Antibody Fv mutations against a TetR family regulator

The target is a bacterial regulatory protein of the TetR family from Lachnospiraceae, possibly a single domain.

Target sequence: MSGFTKEIIAKTFTELLDEKPMSKITVKDIVERCGVNRNTFYYHFKDIPDVVEFILKKKWDEILEHPQDRASILECMEEMADLVRNNRKVMFNVYRSVKKDTFLFYMNEISNYIIMEYFRKNADQFDLDEGEIRILIQYYKCLFMGFLMEWLDNNLKSDFGEEMRQASRLFEKHPELHAVLNRSE

Starting Fv, numbered sequentially along each chain: VH: EVQLVESGGGLVQPGGSLRLSCAASGFNVRNSKIHWVRQAPGKGLEWVAYILAIRGKTSYADSVKGRFTISADTSKNTAYLQMNSLRAEDTAVYYCARLQLLVNKKNRNDFSYVLLYWGQGTLVTVSS VL: DIQMTQSPSSLSASVGDRVTITCRASQSISNSLAWYQQKPGKAPKLLIYSVSSLQSGVPSRFSGSRSGTDFTLTISSLQPEDFATYYCQQSYSRRLTFGQGTKVEIK

This is the structural model for those sequences.
């Protein structure tokens, strides 16, 4: 199978999303724009939602193949915010589509991987036990997913990367806020 | 290549003192979790202590607390176990080991801290 | 501290036998359990981490499983080089603890 043809179809779909909503994009629009025939499209994809899943999986595979050293959890959060910002029209349209659950699955897997990779490389320098690391991974994953969903639900009206940076600065400036959250009997 | 080499074992009388060294290469002791584990003759493994030098954190097994002190000299990339008020039951081979987080690349939820790298051990004998 | 109760303390088996060693934790430790092999005069060697993940270079005849706080190491077909003492170890706490060990002797 030619991955080149799949990528041309996916690129063309992404370009069409800049022009009109996903619900108004047809297979005809795609094949006419990129110069393939309808049979070639269906040889590679069942439908347009299948093109969407290919795009999401390709982004996931790219992240897995290019591991990065991250100096902090904030850098992990910023990387995930940049992923969304740099693909905002695709992400927004997929979130509002029949592929919403597929999108959330991949975002959850991406965020979990990025945070896990940070701890794989950096955990030894912290006095954390294994249970504490599991809690922190889940905490930061849920935090990212919460900010992401709020941003998507508010029609991309704020800069959620900047909001995460502001939250980080607030906790640096006011460490006593953690004592309220972490109280136990 | 990661290596740990213990030294300083020997024969000592009860109540005496001995200092063990764990010379490390291939990684920095400063930001690594270094553990001491001992094994009495014919017996099982017993955790003794750990140090995380960058955070100034130490912990000790109850059997040695107050008598043993773990420390590190990061300029020499070496950890130490100072053993005071030695008893016959402290007779053992003493290993230093590096604790490391391993992650299964095929199942990212499978991770655990393990003692992955061990030295050869040094024998401490406490007898009259 | 979390206590690890390992059994049996020793066993004898023939080459080709299936061998099972068990370890029970005194509290929940999630999947924070490793198995080590130690041969006479040598330092322990990691076999399995996180209950069932094999360390690099460890033969596939070794496997691990969990049921609640009970953990099992299995050797599906015992080989002459498997004559050794085996230890479980919890890493849930910073204060690591080991099982008492199981000596496996080949008949």
């Amino acid at each position: 199978m030619s991955g080149f043809t799949k990528e041309i179809i996916a690129k063309t779909f992404t370009e069409l999303l800049d022009e009109k909503p996903m619900s108004k994009i047809t297979v005809k629009d795609i094949v006419e724009r990129c110069g393939v025939n309808r049979n070639t499209f269906y040889y590679h994809f069942k439908d347009i939602p299948d093109v969407v899943e290919f795009i999401l999986k390709k982004k996931w595979d790219e992240i897995l193949e290019h591991p990065q050293d991250r100096a902090s959890i904030l850098e992990c959060m910023e990387e995930m915010a940049d992923l969304v910002r740099n693909n905002r029209k695709v992400m927004f349209n997929v979130y509002r589509s029949v592929k919403k659950d597929t999108f959330l699955f991949y975002m959850n897997e991406i965020s979990n991987y990025i945070i896990m990779e940070y701890f794989r490389k950096n955990a030894d320098q912290f006095d954390l036990d294994e249970g504490e690391i599991r809690i922190l991974i889940q905490y930061y994953k849920c935090l990212f997913m919460g900010f992401l969903m709020e941003w998507l639900d508010n029609n991309l009206k704020s800069d959620f990367g900047e909001e995460m940076r502001q939250a980080s600065r607030l906790f640096e400036k006011h460490p006593e806020l953690h004592a309220v959250l972490n109280r136990s009997e | 290549e990661v290596q740990l080499v213990e030294s300083g074992g020997g024969l000592v009388q009860p109540g005496g003192s001995l200092r063990l060294s764990c010379a490390a290469s291939g990684f920095n002791v400063r930001n690594s979790k270094i553990h001491w584990v001992r094994q009495a003759p014919g017996k099982g493994l017993e955790w003794v202590a750990y140090i995380l030098a960058i955070r100034g954190k130490t912990s000790y097994a109850d059997s040695v607390k107050g008598r043993f002190t773990i420390s590190a000299d990061t300029s020499k990339n070496t950890a130490y176990l100072q053993m005071n008020s030695l008893r016959a039951e402290d007779t053992a081979v003493y290993y230093c080991a590096r604790l490391q987080l391993l992650v299964n690349k095929k199942n990212r939820n499978d991770f655990s801290y393990v003692l992955l790298y061990w030295g050869q051990g040094t024998l401490v004998t406490v007898s009259s | 501290d979390i206590q690890m109760t390992q059994s049996p303390s020793s066993l004898s088996a023939s080459v080709g036998d299936r061998v099972t060693i068990t370890c029970r934790a005194s509290q929940s430790i999630s999947n924070s359990l490793a198995w080590y092999q130690q041969k006479p005069g040598k330092a322990p060697k990691l076999l399995i981490y996180s209950v069932s993940s094999l360390q690099s270079g460890v033969p596939s005849r070794f496997s691990g499983s969990r049921s609640g706080t009970d953990f099992t190491l299995t050797i599906s077909s015992l080989q002459p080089e498997d004559f050794a003492t085996y230890y479980c170890q919890q890493s849930y706490s910073r204060r690591l603890t080991f099982g008492q060990g199981t000596k496996v002797e080949i008949k």

Every structure and outcome here reflects how a predictive model sees the interface, and none is a laboratory measurement.

Round 1. Heavy L52K+Y113H with light S30E+S91H is predicted to be neutral against the baseline, the best design so far. Heavy K52 turns a packing contact with target D127 into a salt bridge, light E30 moves against target R134, and both histidines hydrogen-bond to target E130. However, heavy K33, Y50 and R55 lose hydrogen bonds to target L128, D127 and Q125. Gains and losses seem to cancel, and the baseline stays.

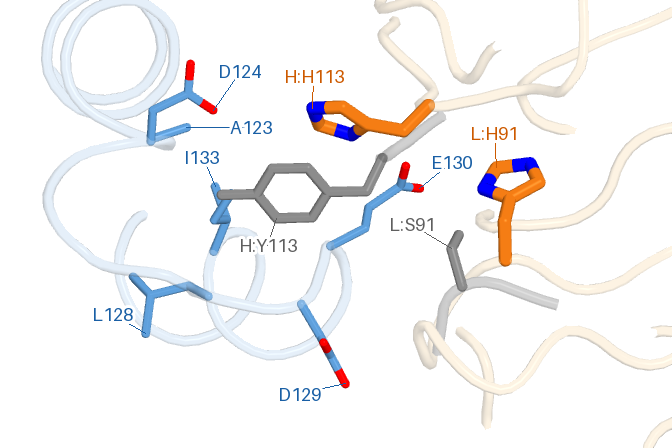
Heavy Y113H and light S91H near target D129, E130 and I133, with old side chains gray, new ones orange and target residues blue. The close-ups each come from a single predicted structure, whose polar contacts are dashed; some don't hold up in repeat predictions, and the text doesn't count them.

Round 2. For heavy G56S+F111Y, the prediction is neutral. Heavy 56 has no stable contact as either residue. In CDR-H3, Y111 keeps the phenylalanine's packing on target M116, R134 and I137, though not on E130 and I133. This helical patch appears to accept either ring. Neither mutation is kept.

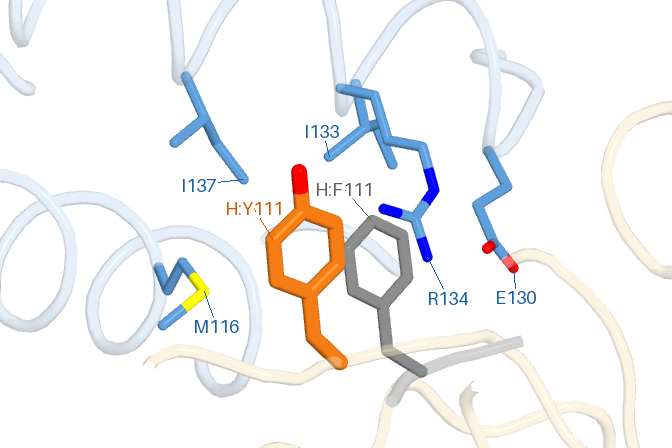
Heavy F111Y with target M116, R134 and I137.

Round 3. Heavy K33Y+Q100R+F111Y+S112R is predicted to be strongly deleterious, and the model cannot place the Fv reliably. Y111 is tolerated in round 2, so suspicion falls on the others. Heavy K33 normally hydrogen-bonds to the backbone of target L128, and heavy S112 to target E130, and bulkier replacements may not fit.

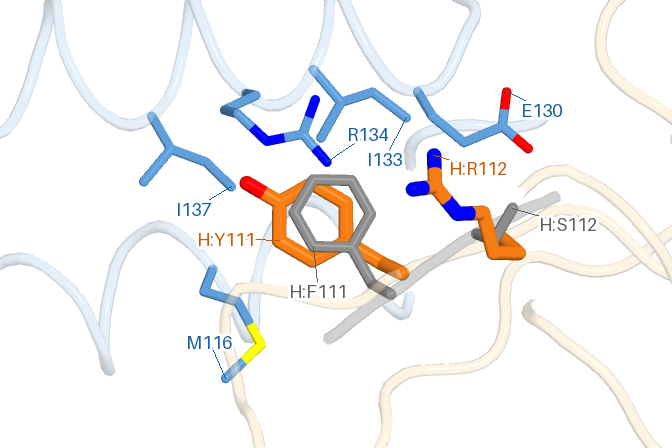
Heavy F111Y+S112R beside target E130, I133 and R134.

Round 4. Heavy N31S+L52P+R98W+F111P comes out as deleterious in the prediction. Heavy P111 retains its backbone hydrogen bond to target R134, but its packing shrinks to M116 and I137. In CDR-H2, P52 only grazes target D127, which leucine rests against. Heavy 31 and 98 contribute little contact before or after, so reduced packing is a plausible cause.

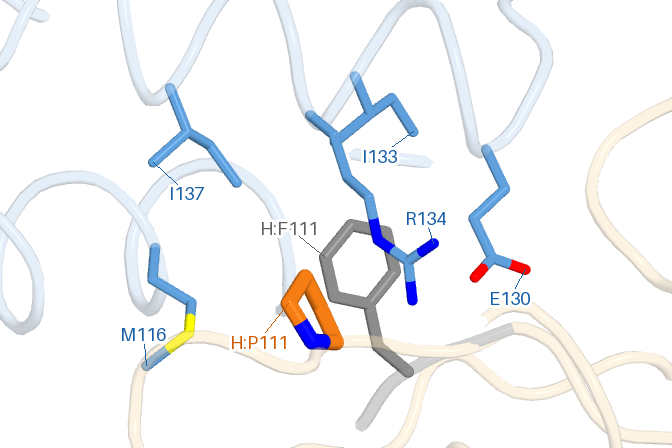
Heavy F111P facing target M116, R134 and I137.

Round 5. A strongly deleterious effect is predicted for heavy Y50F+L99N+L101R+Y113N, which yields no dependable pose. Heavy F50 lacks the hydroxyl that bonds to target D127. Heavy R101 puts a positive charge where leucine packs on target R120, and heavy N113 gives up a ring lying on target E130 and I133. Any of these could contribute.

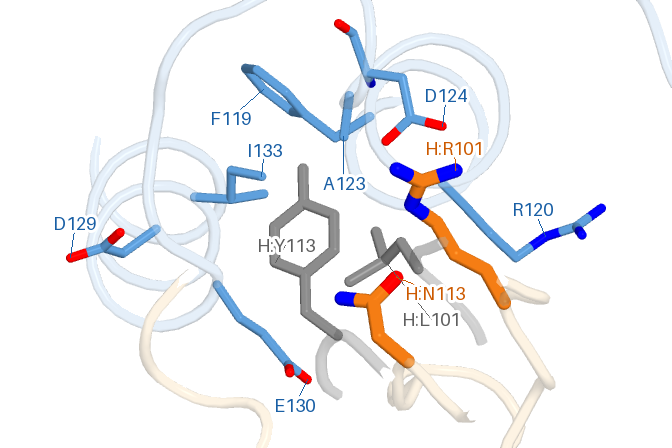
Heavy L101R+Y113N among target R120, E130 and I133.

Round 6. Heavy R98L+F111E with light S32H+R94N is predicted to be strongly deleterious, leaving the binding geometry uncertain. Heavy E111 would bring a carboxylate to a largely hydrophobic patch near target E130. Light R94, in CDR-L3, forms salt bridges with target D127, D129 and E132 in the baseline, which neutral asparagine cannot do.

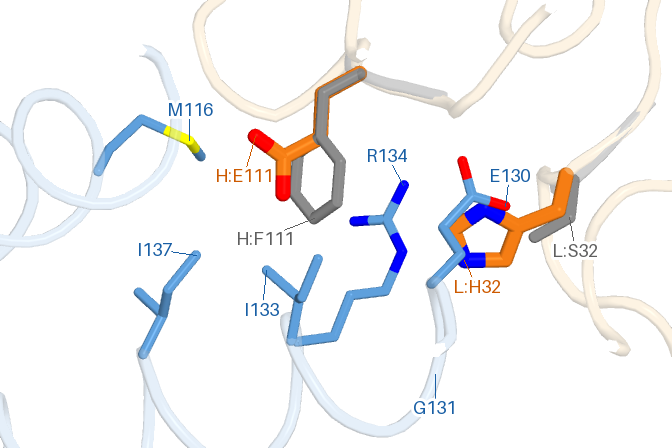
Heavy F111E and light S32H, laid onto the earlier design's pose, near target E130, R134 and I137.

Round 7. With heavy Y50F+F111T+S112L+Y113P, the predicted effect is strongly deleterious, and no convincing complex emerges. The CDR-H3 stretch that covers target E130 and I133 loses its aromatic rings and serine hydroxyl. Proline also lacks the backbone NH with which heavy Y113 probably bonds to target E130. The individual costs cannot be separated.

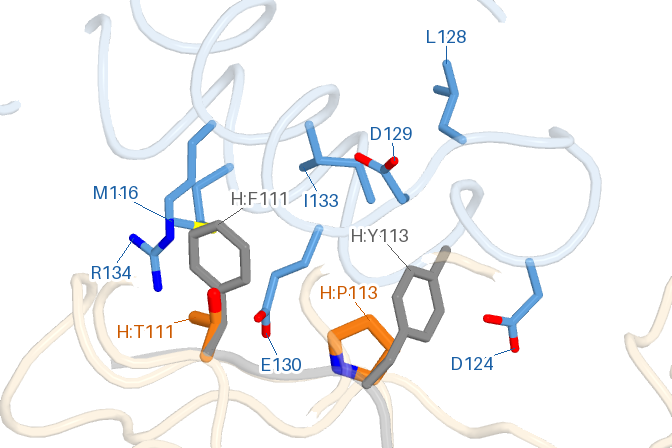
Heavy F111T+Y113P, overlaid on the earlier design's pose, with target M116, E130 and I133.

Round 8. Heavy K57R with light S30Y is predicted to be deleterious. Heavy R57 adds a salt bridge to its packing on target D127, and light Y30 leans on target R134, which serine scarcely reaches. Heavy R108 loses its contact with target Y113, but the contacts do not clearly explain the decline.

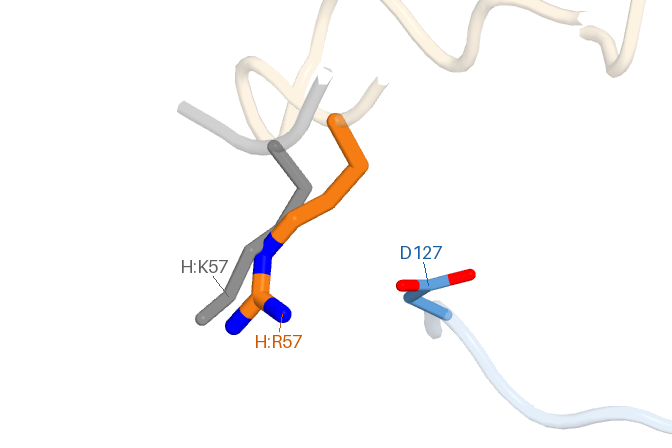
Heavy K57R next to target D127.

Round 9. The model predicts heavy R108Q+Y113V to be neutral. Heavy Q108 still packs on target Y113 and adds a hydrogen bond to its backbone. Heavy V113 stays against target E130 but loses the backbone hydrogen bond and the contact with target I133. A new salt bridge from heavy K33 to target D127 may help compensate. The baseline is unchanged.

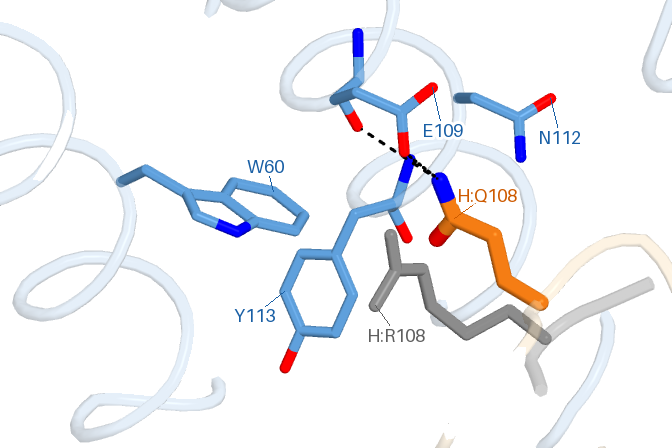
Heavy R108Q near target N112 and Y113.

Round 10. Heavy R55D with light S93V is predicted to be neutral. Heavy 55 trades a hydrogen bond to the backbone of target Q125 for one to the backbone of D127, and light 93 remains marginal to target D129. A positive charge at heavy 55 therefore seems dispensable, even beside this acidic loop. The pair is set aside.

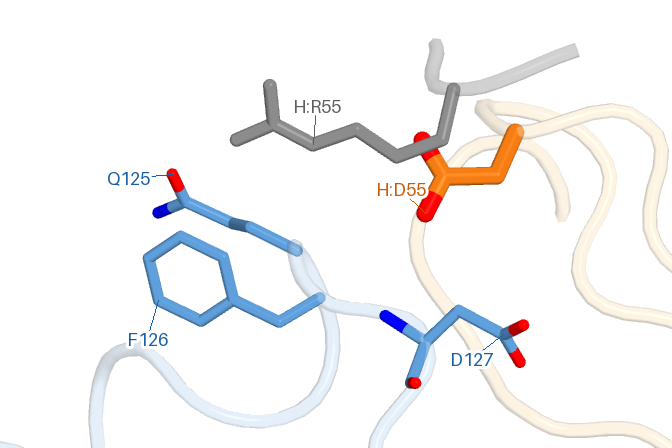
Heavy R55D alongside target Q125, F126 and D127.

Round 11. Heavy L99T+R108I+S112P with light S30P is strongly deleterious by prediction, and the pose is unresolved. Heavy P112 cannot supply serine's side-chain hydrogen bond to target E130 and may distort CDR-H3. Heavy I108 also replaces the long side chain resting on target Y113, so the cause remains open.

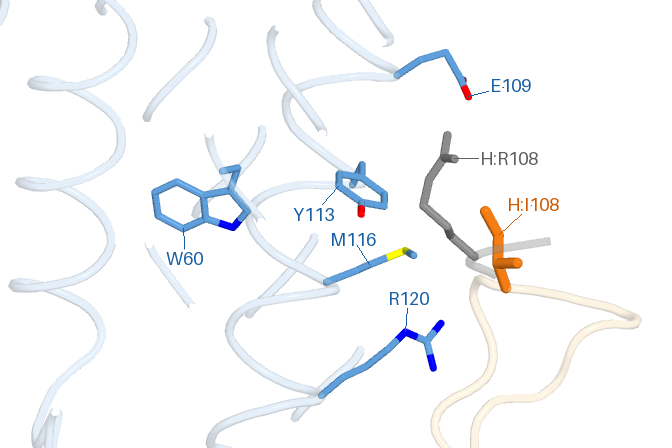
Heavy R108I with target Y113, M116 and R120.

Round 12. Heavy Q100K+R108Y is predicted to be beneficial. Heavy Q100 has no lasting contact, whereas K100 forms a salt bridge with target D124. Heavy Y108 extends the packing from target Y113 to M116, and heavy L101 now meets target F119. A lysine opposite an acid and a ring on a hydrophobic helix face both plausibly help. The pair enters the baseline.

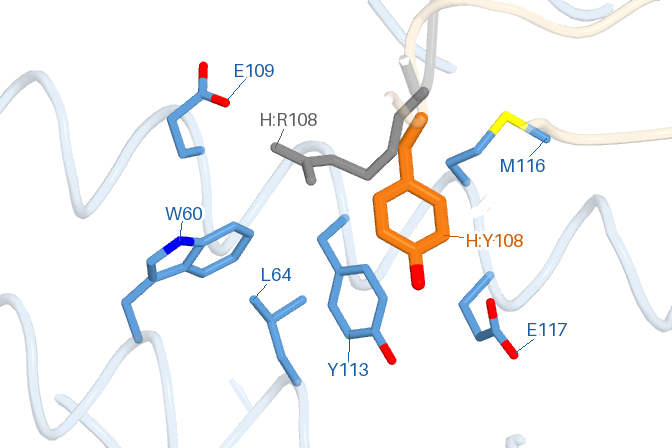
Heavy R108Y beside target Y113, M116 and E117.

Round 13. Against the new baseline, heavy L52H+Y113R is predicted to be deleterious. Heavy H52 and R113 gain hydrogen bonds to the backbone of target D124 and L128, respectively. Yet heavy 52 stops packing on target Q125, and heavy 113 on target D129 and I133. Lost packing may matter, although valine also gives up I133 in neutral round 9.

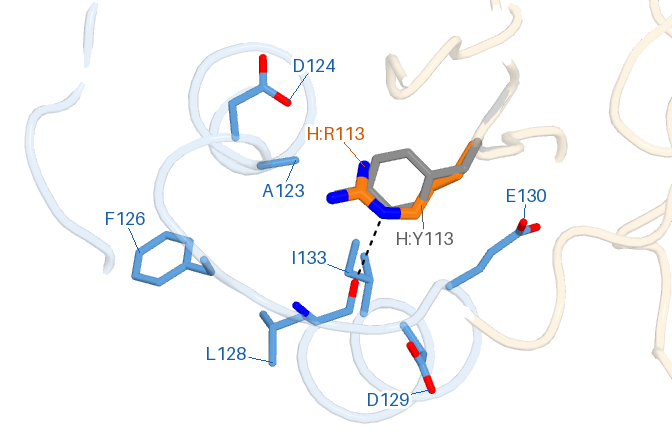
Heavy Y113R among target L128, D129, E130 and I133.

Round 14. A neutral result is predicted for heavy L99F+Y108F. Heavy F108 packs on target Y113 and M116 just as tyrosine does, suggesting that the ring matters more than the hydroxyl. Heavy 99 only brushes target D124 in either form. The baseline holds.

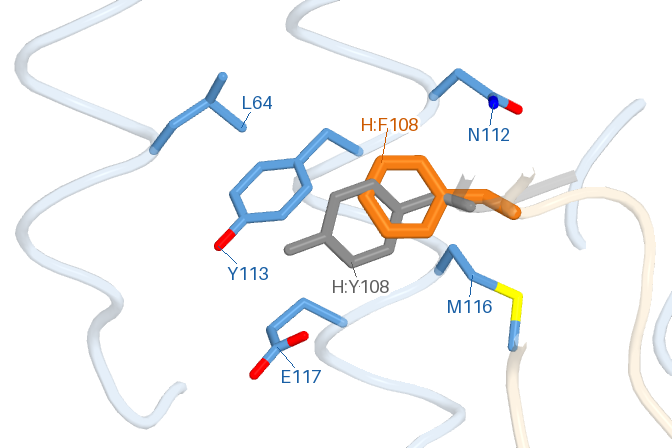
Heavy Y108F facing target Y113 and M116.

Round 15. Heavy K33L+F111D is predicted to be strongly deleterious, with no trustworthy placement of the Fv. In CDR-H1, leucine cannot reproduce the hydrogen bonds from K33 to the backbone of target F126 and L128. Heavy D111 puts a short, charged group where a ring covers target M116, I133 and I137. Either change could be responsible.

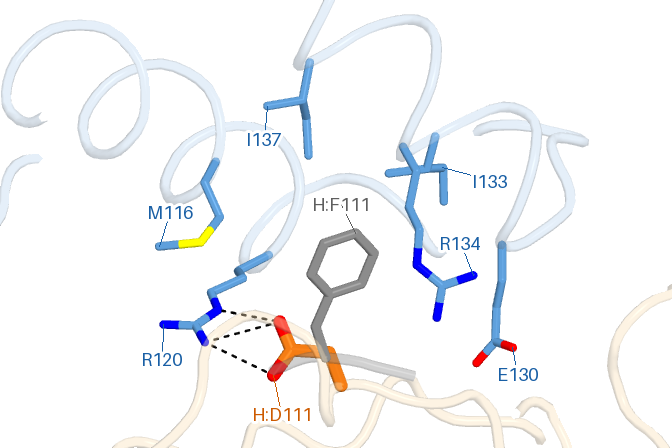
Heavy F111D near target M116, E130, I133 and I137.

Round 16. For heavy N31D+K105D+F111Y with light Y92F, the predicted effect is beneficial. Heavy K105 sits near the like charge of target R120, and D105 makes a salt bridge there instead, although it lies close to target E117. Heavy Y111 packs as in round 2, light F92 keeps its contacts with target G131, and heavy D31 stays peripheral. Heavy N109 and Y113 gain hydrogen bonds to target K141 and D124. The charge reversal at heavy 105 is a plausible contributor but is not tested alone. All four mutations join the baseline.

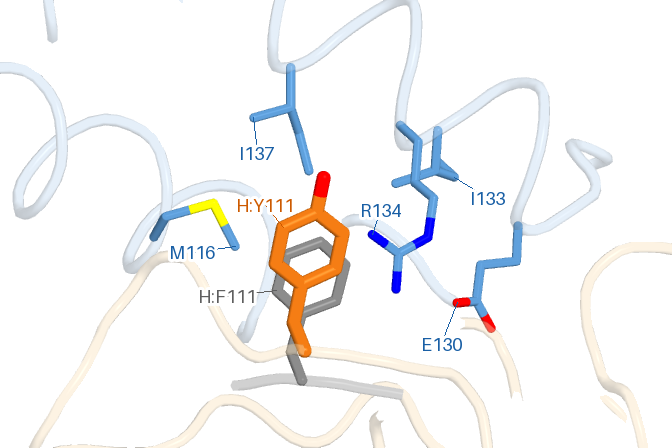
Heavy F111Y against target M116, R134 and I137.

Round 17. Heavy L101F+S112G with light S32A+R95P is predicted to be neutral. Heavy F101 spreads from target F119 onto M116, R120, A123 and I133, while light A32 loses serine's hydrogen bonds to target E130 and R134. These effects may offset each other. Heavy 112 and light 95 have little or no contact either way. The baseline stays.

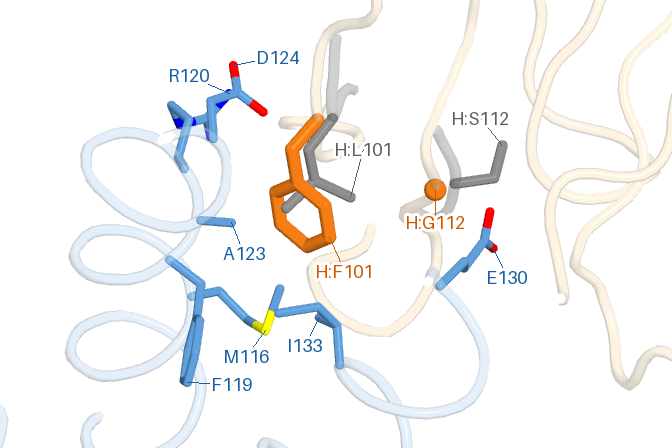
Heavy L101F+S112G amid target M116, F119, R120 and E130.

The best design is that of round 16, carrying heavy N31D+Q100K+K105D+R108Y+F111Y and light Y92F. It is predicted to be far better than the start, with moderate confidence in the modelled interface.

Final sequence: VH: EVQLVESGGGLVQPGGSLRLSCAASGFNVRDSKIHWVRQAPGKGLEWVAYILAIRGKTSYADSVKGRFTISADTSKNTAYLQMNSLRAEDTAVYYCARLKLLVNDKNYNDYSYVLLYWGQGTLVTVSS VL: DIQMTQSPSSLSASVGDRVTITCRASQSISNSLAWYQQKPGKAPKLLIYSVSSLQSGVPSRFSGSRSGTDFTLTISSLQPEDFATYYCQQSFSRRLTFGQGTKVEIK

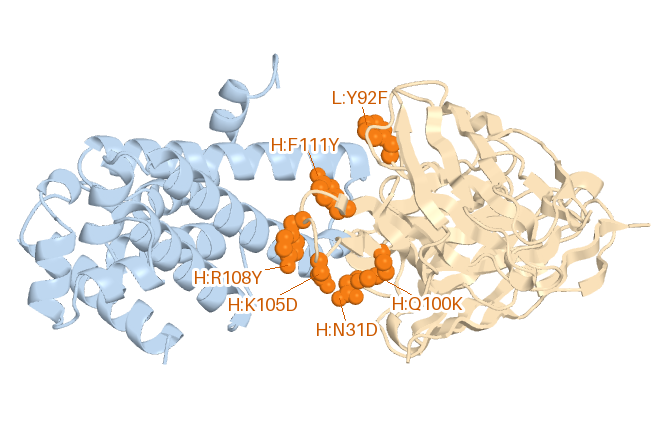
The final complex, with the target pale blue, the binder pale orange and side chains that differ from the start as orange spheres.

On the target's helices, the predictions favor aromatic and hydrophobic side chains from CDR-H3: tyrosine or phenylalanine at heavy 111 over target M116, R134 and I137, the same at heavy 108 over target Y113 and M116, and leucine or phenylalanine at heavy 101 against target F119.

Around the acidic stretch from target D124 to E130, they favor positive charges and hydrogen-bond donors. Heavy K100 pairs with target D124, light R94 with target D127 and D129, heavy Y50 with target D127, and heavy K33 with the target's loop backbone. Light S32, light S91 and the backbone of heavy Y113 hold target E130. Charge preference is local, since aspartate at heavy 105 suits target R120.

The predictions disfavor variants with a non-aromatic residue at heavy 111, anything other than serine or glycine among the residues tried at heavy 112, or the loss of heavy K33, heavy Y50 or light R94. Each of these changes appears only alongside other mutations, so the cautions are inferences. An added salt bridge or hydrogen bond does not by itself ensure a better predicted design.